Nanobody variants against a Shouchella flagellar protein

A loop tryptophan is the most distinctive residue of this site on a flagellar protein from Shouchella. Around it lie charged loop residues and a helix that mixes hydrophobic and basic side chains. All the structures and binding changes below come from computation, and none was measured.

Target: MAELANCQKCGAVFVKNIHSICRSCHEEEERCFQKVNQFLRKRENRSATKQEVVDGTGVSYDMVQTLIRKGRLQLRHFPNLYNICERCKQRTKEPWICHSCREEMKRDLANSEQQSKPAKRIDGEQRSSYRLQETLHKKNE

Starting nanobody: QLQLVESGGGLVQAGGSMRLSCAASRNTAYMLMGWHRQAPGKQRELVAKIFLTLTDYADSVKGRFTISRDNTKNTVYLQMNSLKVEDTAVYYCAAVDIINSESYWGQGTQVTVSS

Predicted complex (target, then binder):
Amino acid sequence: MAELANCQKCGAVFVKNIHSICRSCHEEEERCFQKVNQFLRKRENRSATKQEVVDGTGVSYDMVQTLIRKGRLQLRHFPNLYNICERCKQRTKEPWICHSCREEMKRDLANSEQQSKPAKRIDGEQRSSYRLQETLHKKNE
Amino acid sequence: QLQLVESGGGLVQAGGSMRLSCAASRNTAYMLMGWHRQAPGKQRELVAKIFLTLTDYADSVKGRFTISRDNTKNTVYLQMNSLKVEDTAVYYCAAVDIINSESYWGQGTQVTVSS
Repeated sequence: MAELANCQKCGAVFVKNIHSICRSCHEEEERCFQKVNQFLRKRENRSATKQEVVDGTGVSYDMVQTLIRKGRLQLRHFPNLYNICERCKQRTKEPWICHSCREEMKRDLANSEQQSKPAKRIDGEQRSSYRLQETLHKKNE
Repeated sequence: QLQLVESGGGLVQAGGSMRLSCAASRNTAYMLMGWHRQAPGKQRELVAKIFLTLTDYADSVKGRFTISRDNTKNTVYLQMNSLKVEDTAVYYCAAVDIINSESYWGQGTQVTVSS
């Protein structure tokens, strides 16, 4: 019934719920978010860099990075806070990949799904075509 | 829902090599895949990550560990060479769906490096 998981942050075993981290780590994240949010709401701090947020709040660099990665901060309002896109390595206000890379990947996924639909398959052959990578890739099989 | 199952862990002597595998229940070609580890009494740390063909490693494992993937098997690997006692940990496979930021984790595999 209860499913156990390991906390993504501290590794503690906890009863799995809608969060990927245990309650203690979640509460710490929320507390740190409030400190960072209160700091950035002040007009004199709007242009703070990530390090300036660390220095001004006492929240660790890793925690600030976590808040930024999870999209907890609306980075559009903060000119000197940003993520690095995992695909193109450019600065972005998006959590993991920039908007243009995200749209390219969505398009490639849609194309791959169309091409991988079983058409008139009678024999049920097993084909795992993964297919986006390269067209990124298109498909396979 | 995505399930990740790690395998390949065990006991190995210092200086040895070991390869971990992470089998996914569905296609992960467009996810950010990674290996994390947690030593006793320490916090979990990222070891290696792969997105498409781009890889990145923790400084402590650069030159010794290699992450790779086989998309025909929906499997990600961690090749660990020149193992040290300090590499002893539970190793976890993780995936992030970069479209919706949803994360998935395996249950881990123990790696023990003896001197």

Numbering runs sequentially along each chain, without an antibody scheme. In the starting model, CDR3 covers target Trp96 and Ile97 and reaches the helix at Arg102, Met105 and Lys106. CDR1 meets the same helix and tryptophan, CDR2 faces target Glu86 and Arg87, and the framework rests against target Gln8. Each variant is built on the best nanobody so far, which I call the working design.

The first variant is Y30V+S103N. Binder Tyr30, in CDR1, lies against target Met105 and Leu109, while Ser103 in CDR3 has no regular partner. Versus the working design, the pair is predicted to bind worse. No reliable pose emerges. Valine may be too short to reach the helix, though either edit could be responsible.

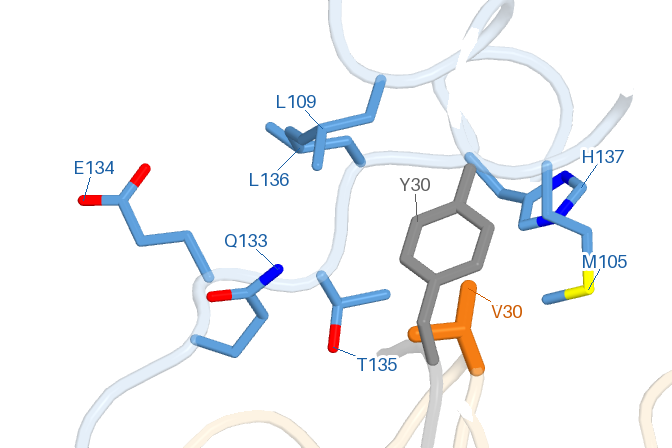
Y30V near target Met105 and Leu109, with the old side chain in gray, the new one in orange and target residues in blue. Only one of the repeated predictions is pictured each time, with dashes for its possible hydrogen bonds; the text follows the consensus of the predictions, so the two can differ.

A29S+S103Y changes binder Ala29 in CDR1 and Ser103, neither of which keeps a contact with the target. The computed effect on complex formation is negligible, so the starting design stays. The new tyrosine leans on target Trp96, but the pose moves and binder Phe51 leaves target Ile97. One contact may simply offset the other.

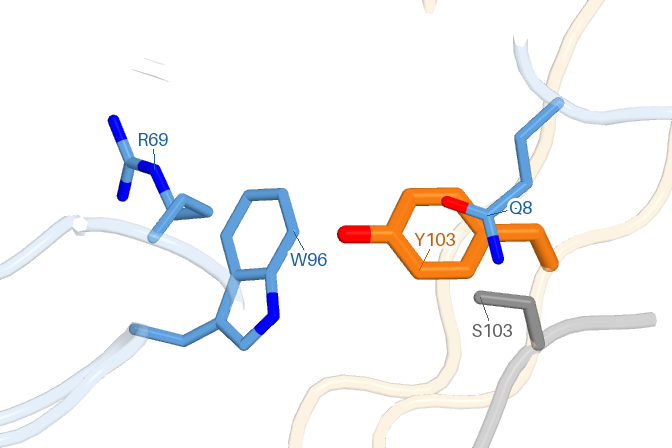
S103Y with target Gln8, Arg69 and Trp96.

V96G+I98L alters two CDR3 residues. Binder Val96 touches target Trp96, and binder Ile98 sits against target Trp96, Ile97 and Met105 while its backbone hydrogen bonds to Arg102. Relative to the working design, predicted binding deteriorates, and the complex cannot be placed with confidence. Glycine removes a hydrophobic side chain and loosens the backbone, which makes it a plausible cause, although it is not tested alone.

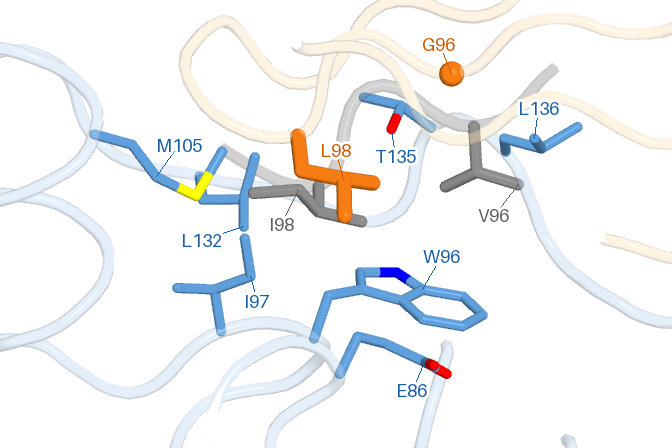
V96G+I98L beside target Glu86, Trp96, Ile97 and Met105.

V96M changes only the binder valine resting on target Trp96. It is expected to bind worse than the working design, and it yields no trustworthy pose. Methionine is also hydrophobic, so I suspect that shape matters here, with a compact, branched side chain fitting the indole ring better than a long, flexible one.

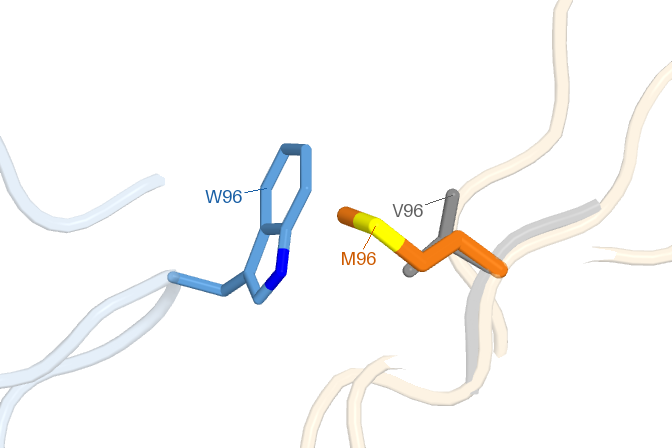
V96M next to target Trp96, with the variant overlaid on the earlier design's pose.

N27A+V96Y pairs an edit at CDR1 Asn27, which has no lasting target contact, with another replacement of the valine on target Trp96. The modelled consequence for complex formation is a loss. There is no dependable structure to inspect, but an aromatic ring may need more room than the valine's spot offers.

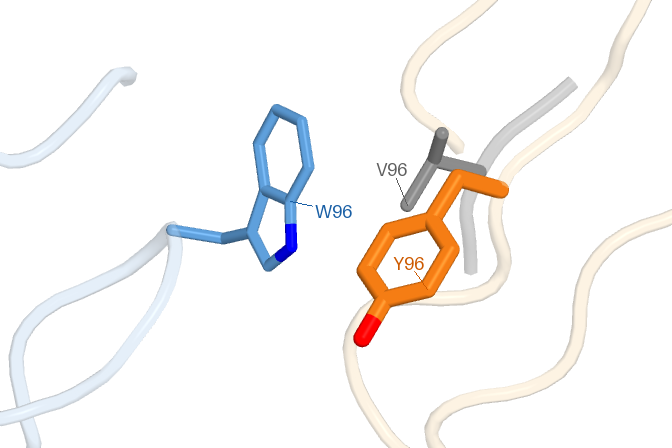
V96Y and target Trp96.

Y30M+V96M puts methionine in place of both the binder tyrosine on target Met105 and Leu109 and the valine on target Trp96. Computed binding falls below that of the working design, again without a settled pose. V96M already does this by itself, so the result says little about position 30.

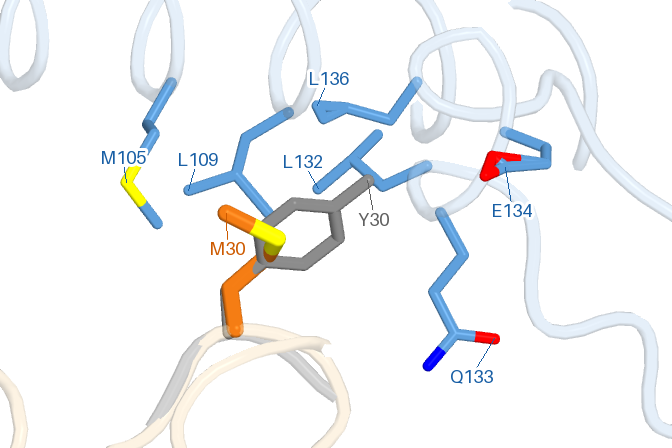
Y30M near target Met105 and Leu109, with the variant placed on the earlier design's pose.

S103E gives a negative charge to the CDR3 serine, which has no stable contact. Versus the working design, it is predicted to bind better, and it is carried forward. The glutamate only grazes target Trp96. Meanwhile binder Gln38 loses its hydrogen bond to the backbone of target Cys10, and binder Phe51 leaves target Ile97. These contacts do not explain the gain. Longer-range attraction to the site's lysines and arginines is one possibility.

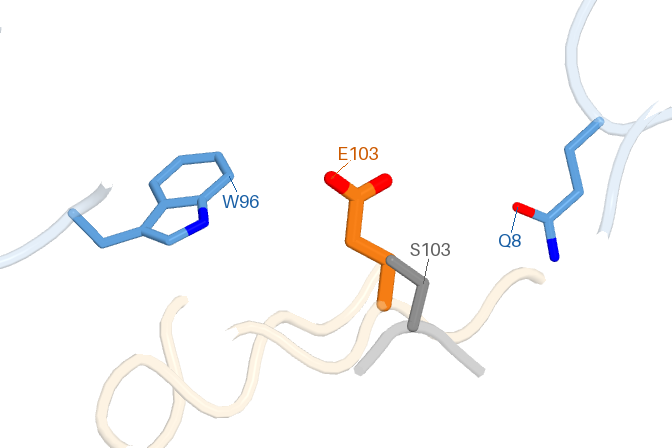
S103E with target Gln8 and Trp96.

E103K reverses the charge of that binder glutamate at the edge of target Trp96. The predicted consequence is a large loss of binding, with no convincing pose. Glutamate and lysine are both long and polar, so their opposite outcomes suggest that this position responds to the sign of the charge. The glutamate stays.

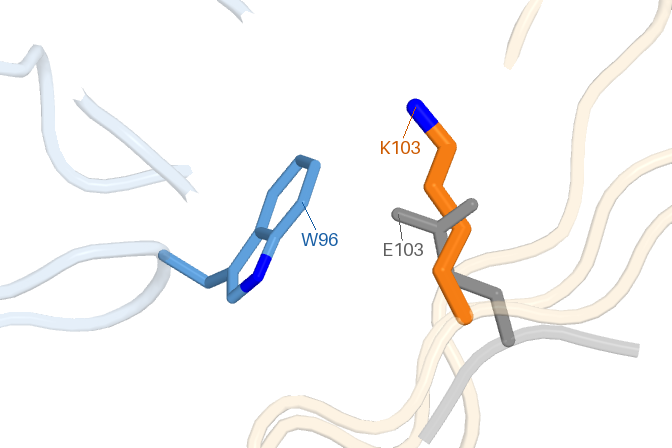
E103K beside target Trp96.

F51S removes the CDR2 ring that lies across target Glu86, Arg87 and Met105. Relative to the working design, modelled binding is essentially unchanged, and the edit is not kept. Serine finds no consistent partner. The salt bridge from binder Lys49 to target Glu86 also disappears, as does the backbone hydrogen bond from binder Ile98 to target Arg102. Apparently these interactions contribute less than their appearance suggests.

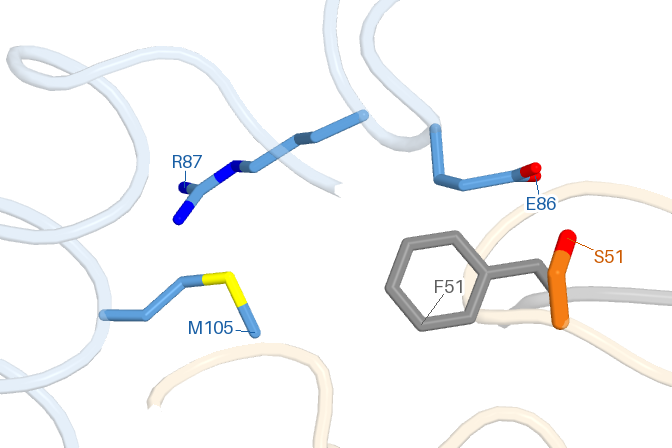
F51S facing target Glu86, Arg87 and Met105.

L32E replaces the CDR1 leucine tucked against target Glu86 and Trp96. This variant is predicted to bind worse than the working design. The new carboxylate sits close to that of target Glu86, and the nanobody shifts, restoring the bond from its Gln38 to the backbone of target Cys10. Charge repulsion and lost hydrophobic contact probably outweigh that bond.

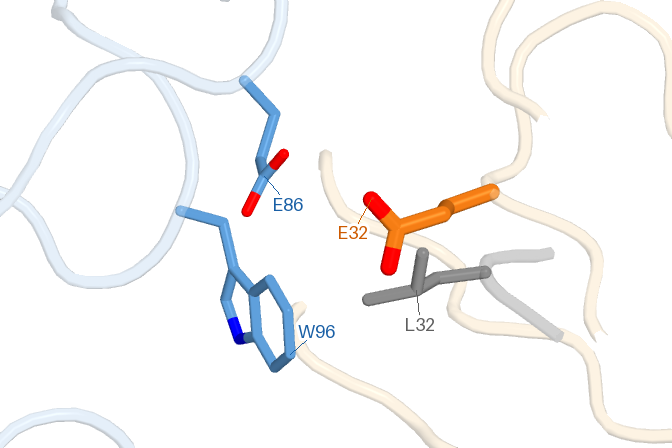
L32E with target Glu86 and Trp96.

I98M changes the CDR3 isoleucine that contacts target Trp96, Ile97 and Met105 and bonds through its backbone to Arg102. It makes no real difference to computed complex formation, so isoleucine remains. Methionine keeps the hydrophobic contacts and reaches target Glu86, but the hydrogen bond is absent. The position seems to tolerate a different nonpolar chain of similar volume.

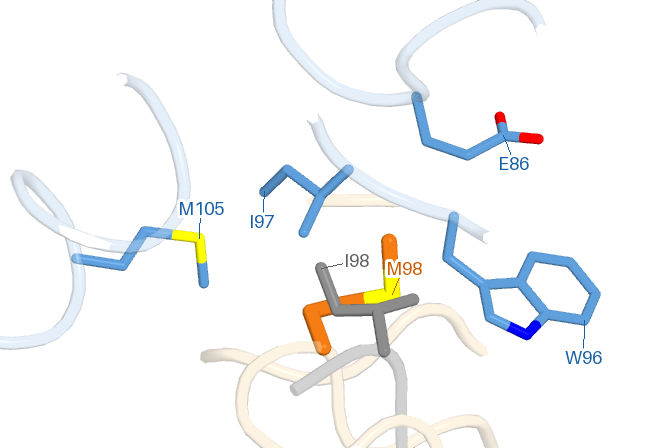
I98M among target Glu86, Trp96, Ile97 and Met105.

L32F returns to the binder leucine on target Glu86 and Trp96. Relative to the working design, predicted binding deteriorates sharply. In an altered pose, phenylalanine still touches target Glu86 but no longer meets Trp96. Hydrophobicity alone appears insufficient, perhaps because a rigid ring cannot occupy the space that leucine fills.

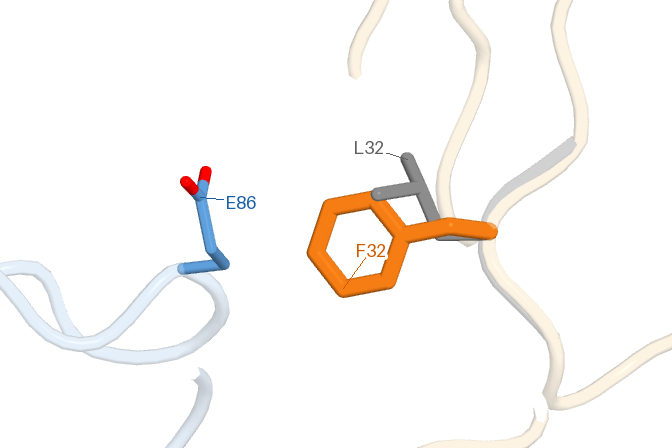
L32F beside target Glu86, with the old binder overlaid on the new pose.

L54Q+N100E edits two peripheral binder residues. Leu54 in CDR2 brushes target Glu86, Arg87 and Lys89, and Asn100 in CDR3 just reaches target Arg102. The pair is expected to bind better, and it joins S103E in the working design. The pose adjusts, and the glutamine hydrogen bonds to target Lys89 and the backbone of Arg87, while binder Trp105 stops resting on target Gln8. The glutamate's contact with target Arg102 remains marginal. Both the new bonds and the added negative charge could help, and their contributions cannot be separated.

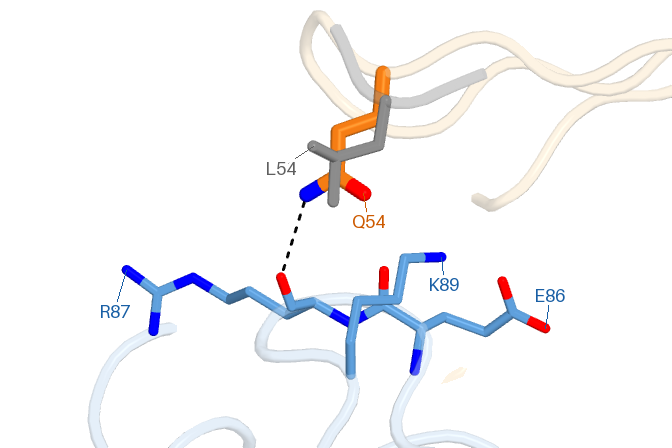
L54Q with target Glu86, Arg87 and Lys89.

F51L+I98L places leucine at binder Phe51, which covers target Glu86, Arg87 and Met105, and at binder Ile98, which covers target Trp96, Ile97 and Met105. The computed consequence for complex formation is a gain, and both edits are kept. In the shifted pose, binder Leu51 retains target Glu86 and Arg87. Binder Leu98 keeps the hydrophobic contacts and recovers the backbone bond to target Arg102, which the preceding design lacks, and binder Ser101 now bonds to that arginine too. CDR3 may be seated better, though neither edit can claim the credit alone. The result also adds to the suspicion of glycine in V96G+I98L.

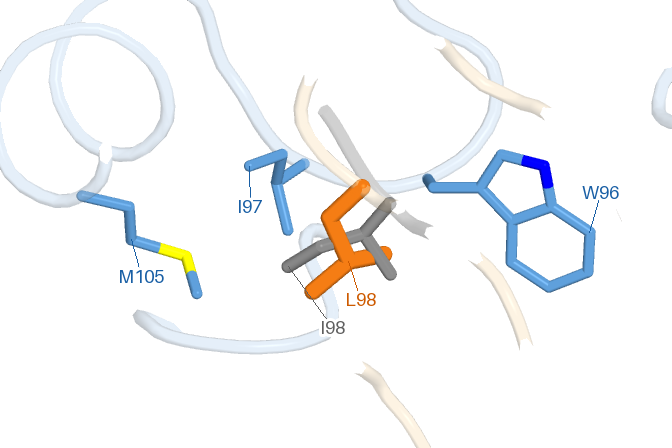
I98L against target Trp96, Ile97 and Met105.

L98V+I99W changes neighbors in CDR3. Binder Leu98 touches target Trp96, Ile97 and Met105, binder Ile99 touches target Lys106, and both backbones bond to target Arg102. Relative to the working design, modelled binding declines. Valine loses target Met105 and the Arg102 bond, whereas tryptophan keeps its own bond and spreads over target Arg102, Met105 and Lys106. The nanobody moves, gaining a salt bridge from its Asp56 to target Lys89, but its Gln38 and Gln43 lose hydrogen bonds to target Cys7, Gln8 and Lys9. The extra helix contact seemingly fails to cover these losses.

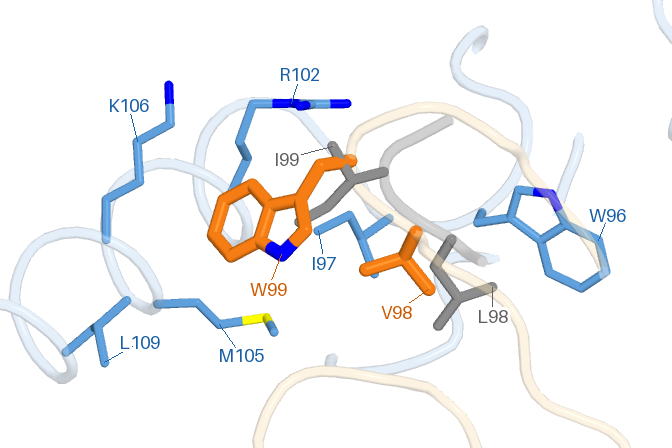
L98V+I99W with target Trp96, Ile97, Arg102, Met105 and Lys106.

L52W+L98F enlarges CDR2 Leu52, which skims target Arg87, and binder Leu98, with its contacts to target Trp96, Ile97, Met105 and Arg102. Versus the working design, it is predicted to bind far worse. Tryptophan reaches target Met105 and Leu136, and phenylalanine adds target Glu86 but gives up the Arg102 bond. As the pose changes, binder Tyr30 leaves target Asp108, and the framework glutamines lose their bonds to target Gln8 and Lys9. The added bulk may win local contacts by displacing the rest of the interface.

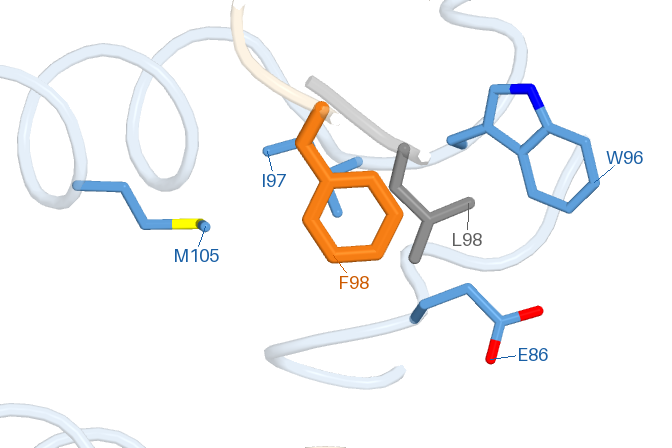
L98F among target Glu86, Trp96, Ile97 and Met105.

L32Y+L52Q replaces the binder leucine on target Glu86 and Trp96 and the one lightly touching target Arg87. The predicted consequence for complex formation is a large loss. Both new residues keep the old partners, and only the bond from binder Gln43 to target Lys9 goes, so the contacts hardly account for the size of the drop. Given L32F, an aromatic ring at position 32 is the likelier cause.

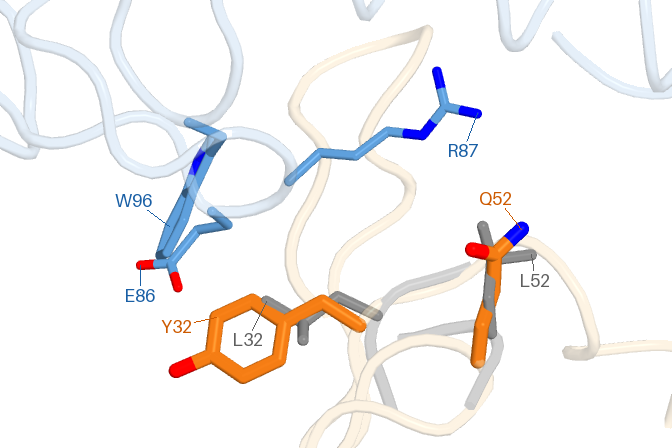
L32Y+L52Q with target Glu86, Arg87 and Trp96.

Y30W+L51Y alters binder Tyr30, on target Met105, Asp108 and Leu109, and binder Leu51, on target Glu86 and Arg87. Relative to the working design, computed binding weakens. Tryptophan holds only target Leu109, while the new tyrosine bonds to target Arg87 and trades Glu86 for Met105. The pose moves, and the framework glutamines lose their bonds to target Cys7, Gln8 and Lys9, although other framework contacts form nearby. Poorer coverage of the helix may contribute.

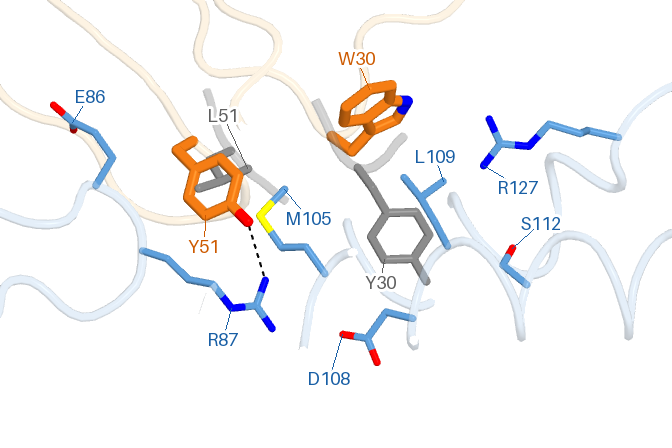
Y30W+L51Y near target Glu86, Arg87, Met105, Asp108 and Leu109.

The best design overall carries F51L+L54Q+I98L+N100E+S103E. It is predicted to bind far better than the start, and its interface is modelled with moderate confidence.

Final nanobody: QLQLVESGGGLVQAGGSMRLSCAASRNTAYMLMGWHRQAPGKQRELVAKILLTQTDYADSVKGRFTISRDNTKNTVYLQMNSLKVEDTAVYYCAAVDLIESEEYWGQGTQVTVSS

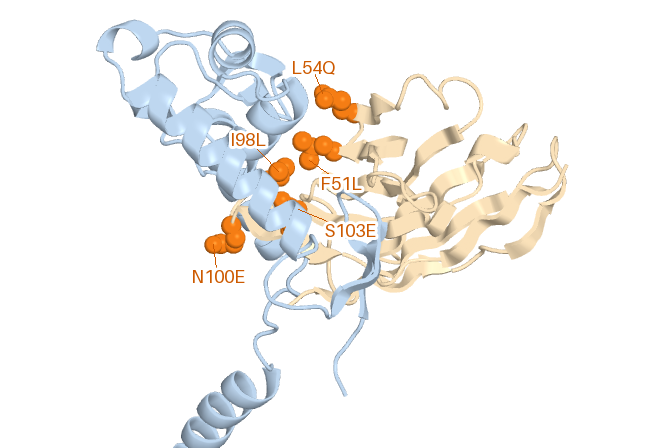
The whole final complex, with the target in pale blue, the binder in pale orange and side chains that differ from the start as orange spheres.

For this target, the predictions favor a center of modest aliphatic side chains around target Trp96: leucine at binder position 32, valine at 96 and leucine at 98, where isoleucine and methionine also appear workable. Binder Tyr30 and Ile99 cover the helix, CDR3 hydrogen bonds to target Arg102, and framework Gln38, Gln43 and Arg44 hold the target loop around Gln8.

At the rim, they favor polar and acidic residues. Glutamate at binder position 103 has the clearest support, while glutamine at 54 and glutamate at 100 are supported only as a pair. Position 51 does not seem to need a ring. The things to avoid in the binder are lysine at 103, an acid or aromatic at 32, and replacing Val96. Paired edits also argue, less directly, against replacing Tyr30 or crowding positions 52, 98 and 99 with large aromatics, which can add contacts even as predicted binding falls.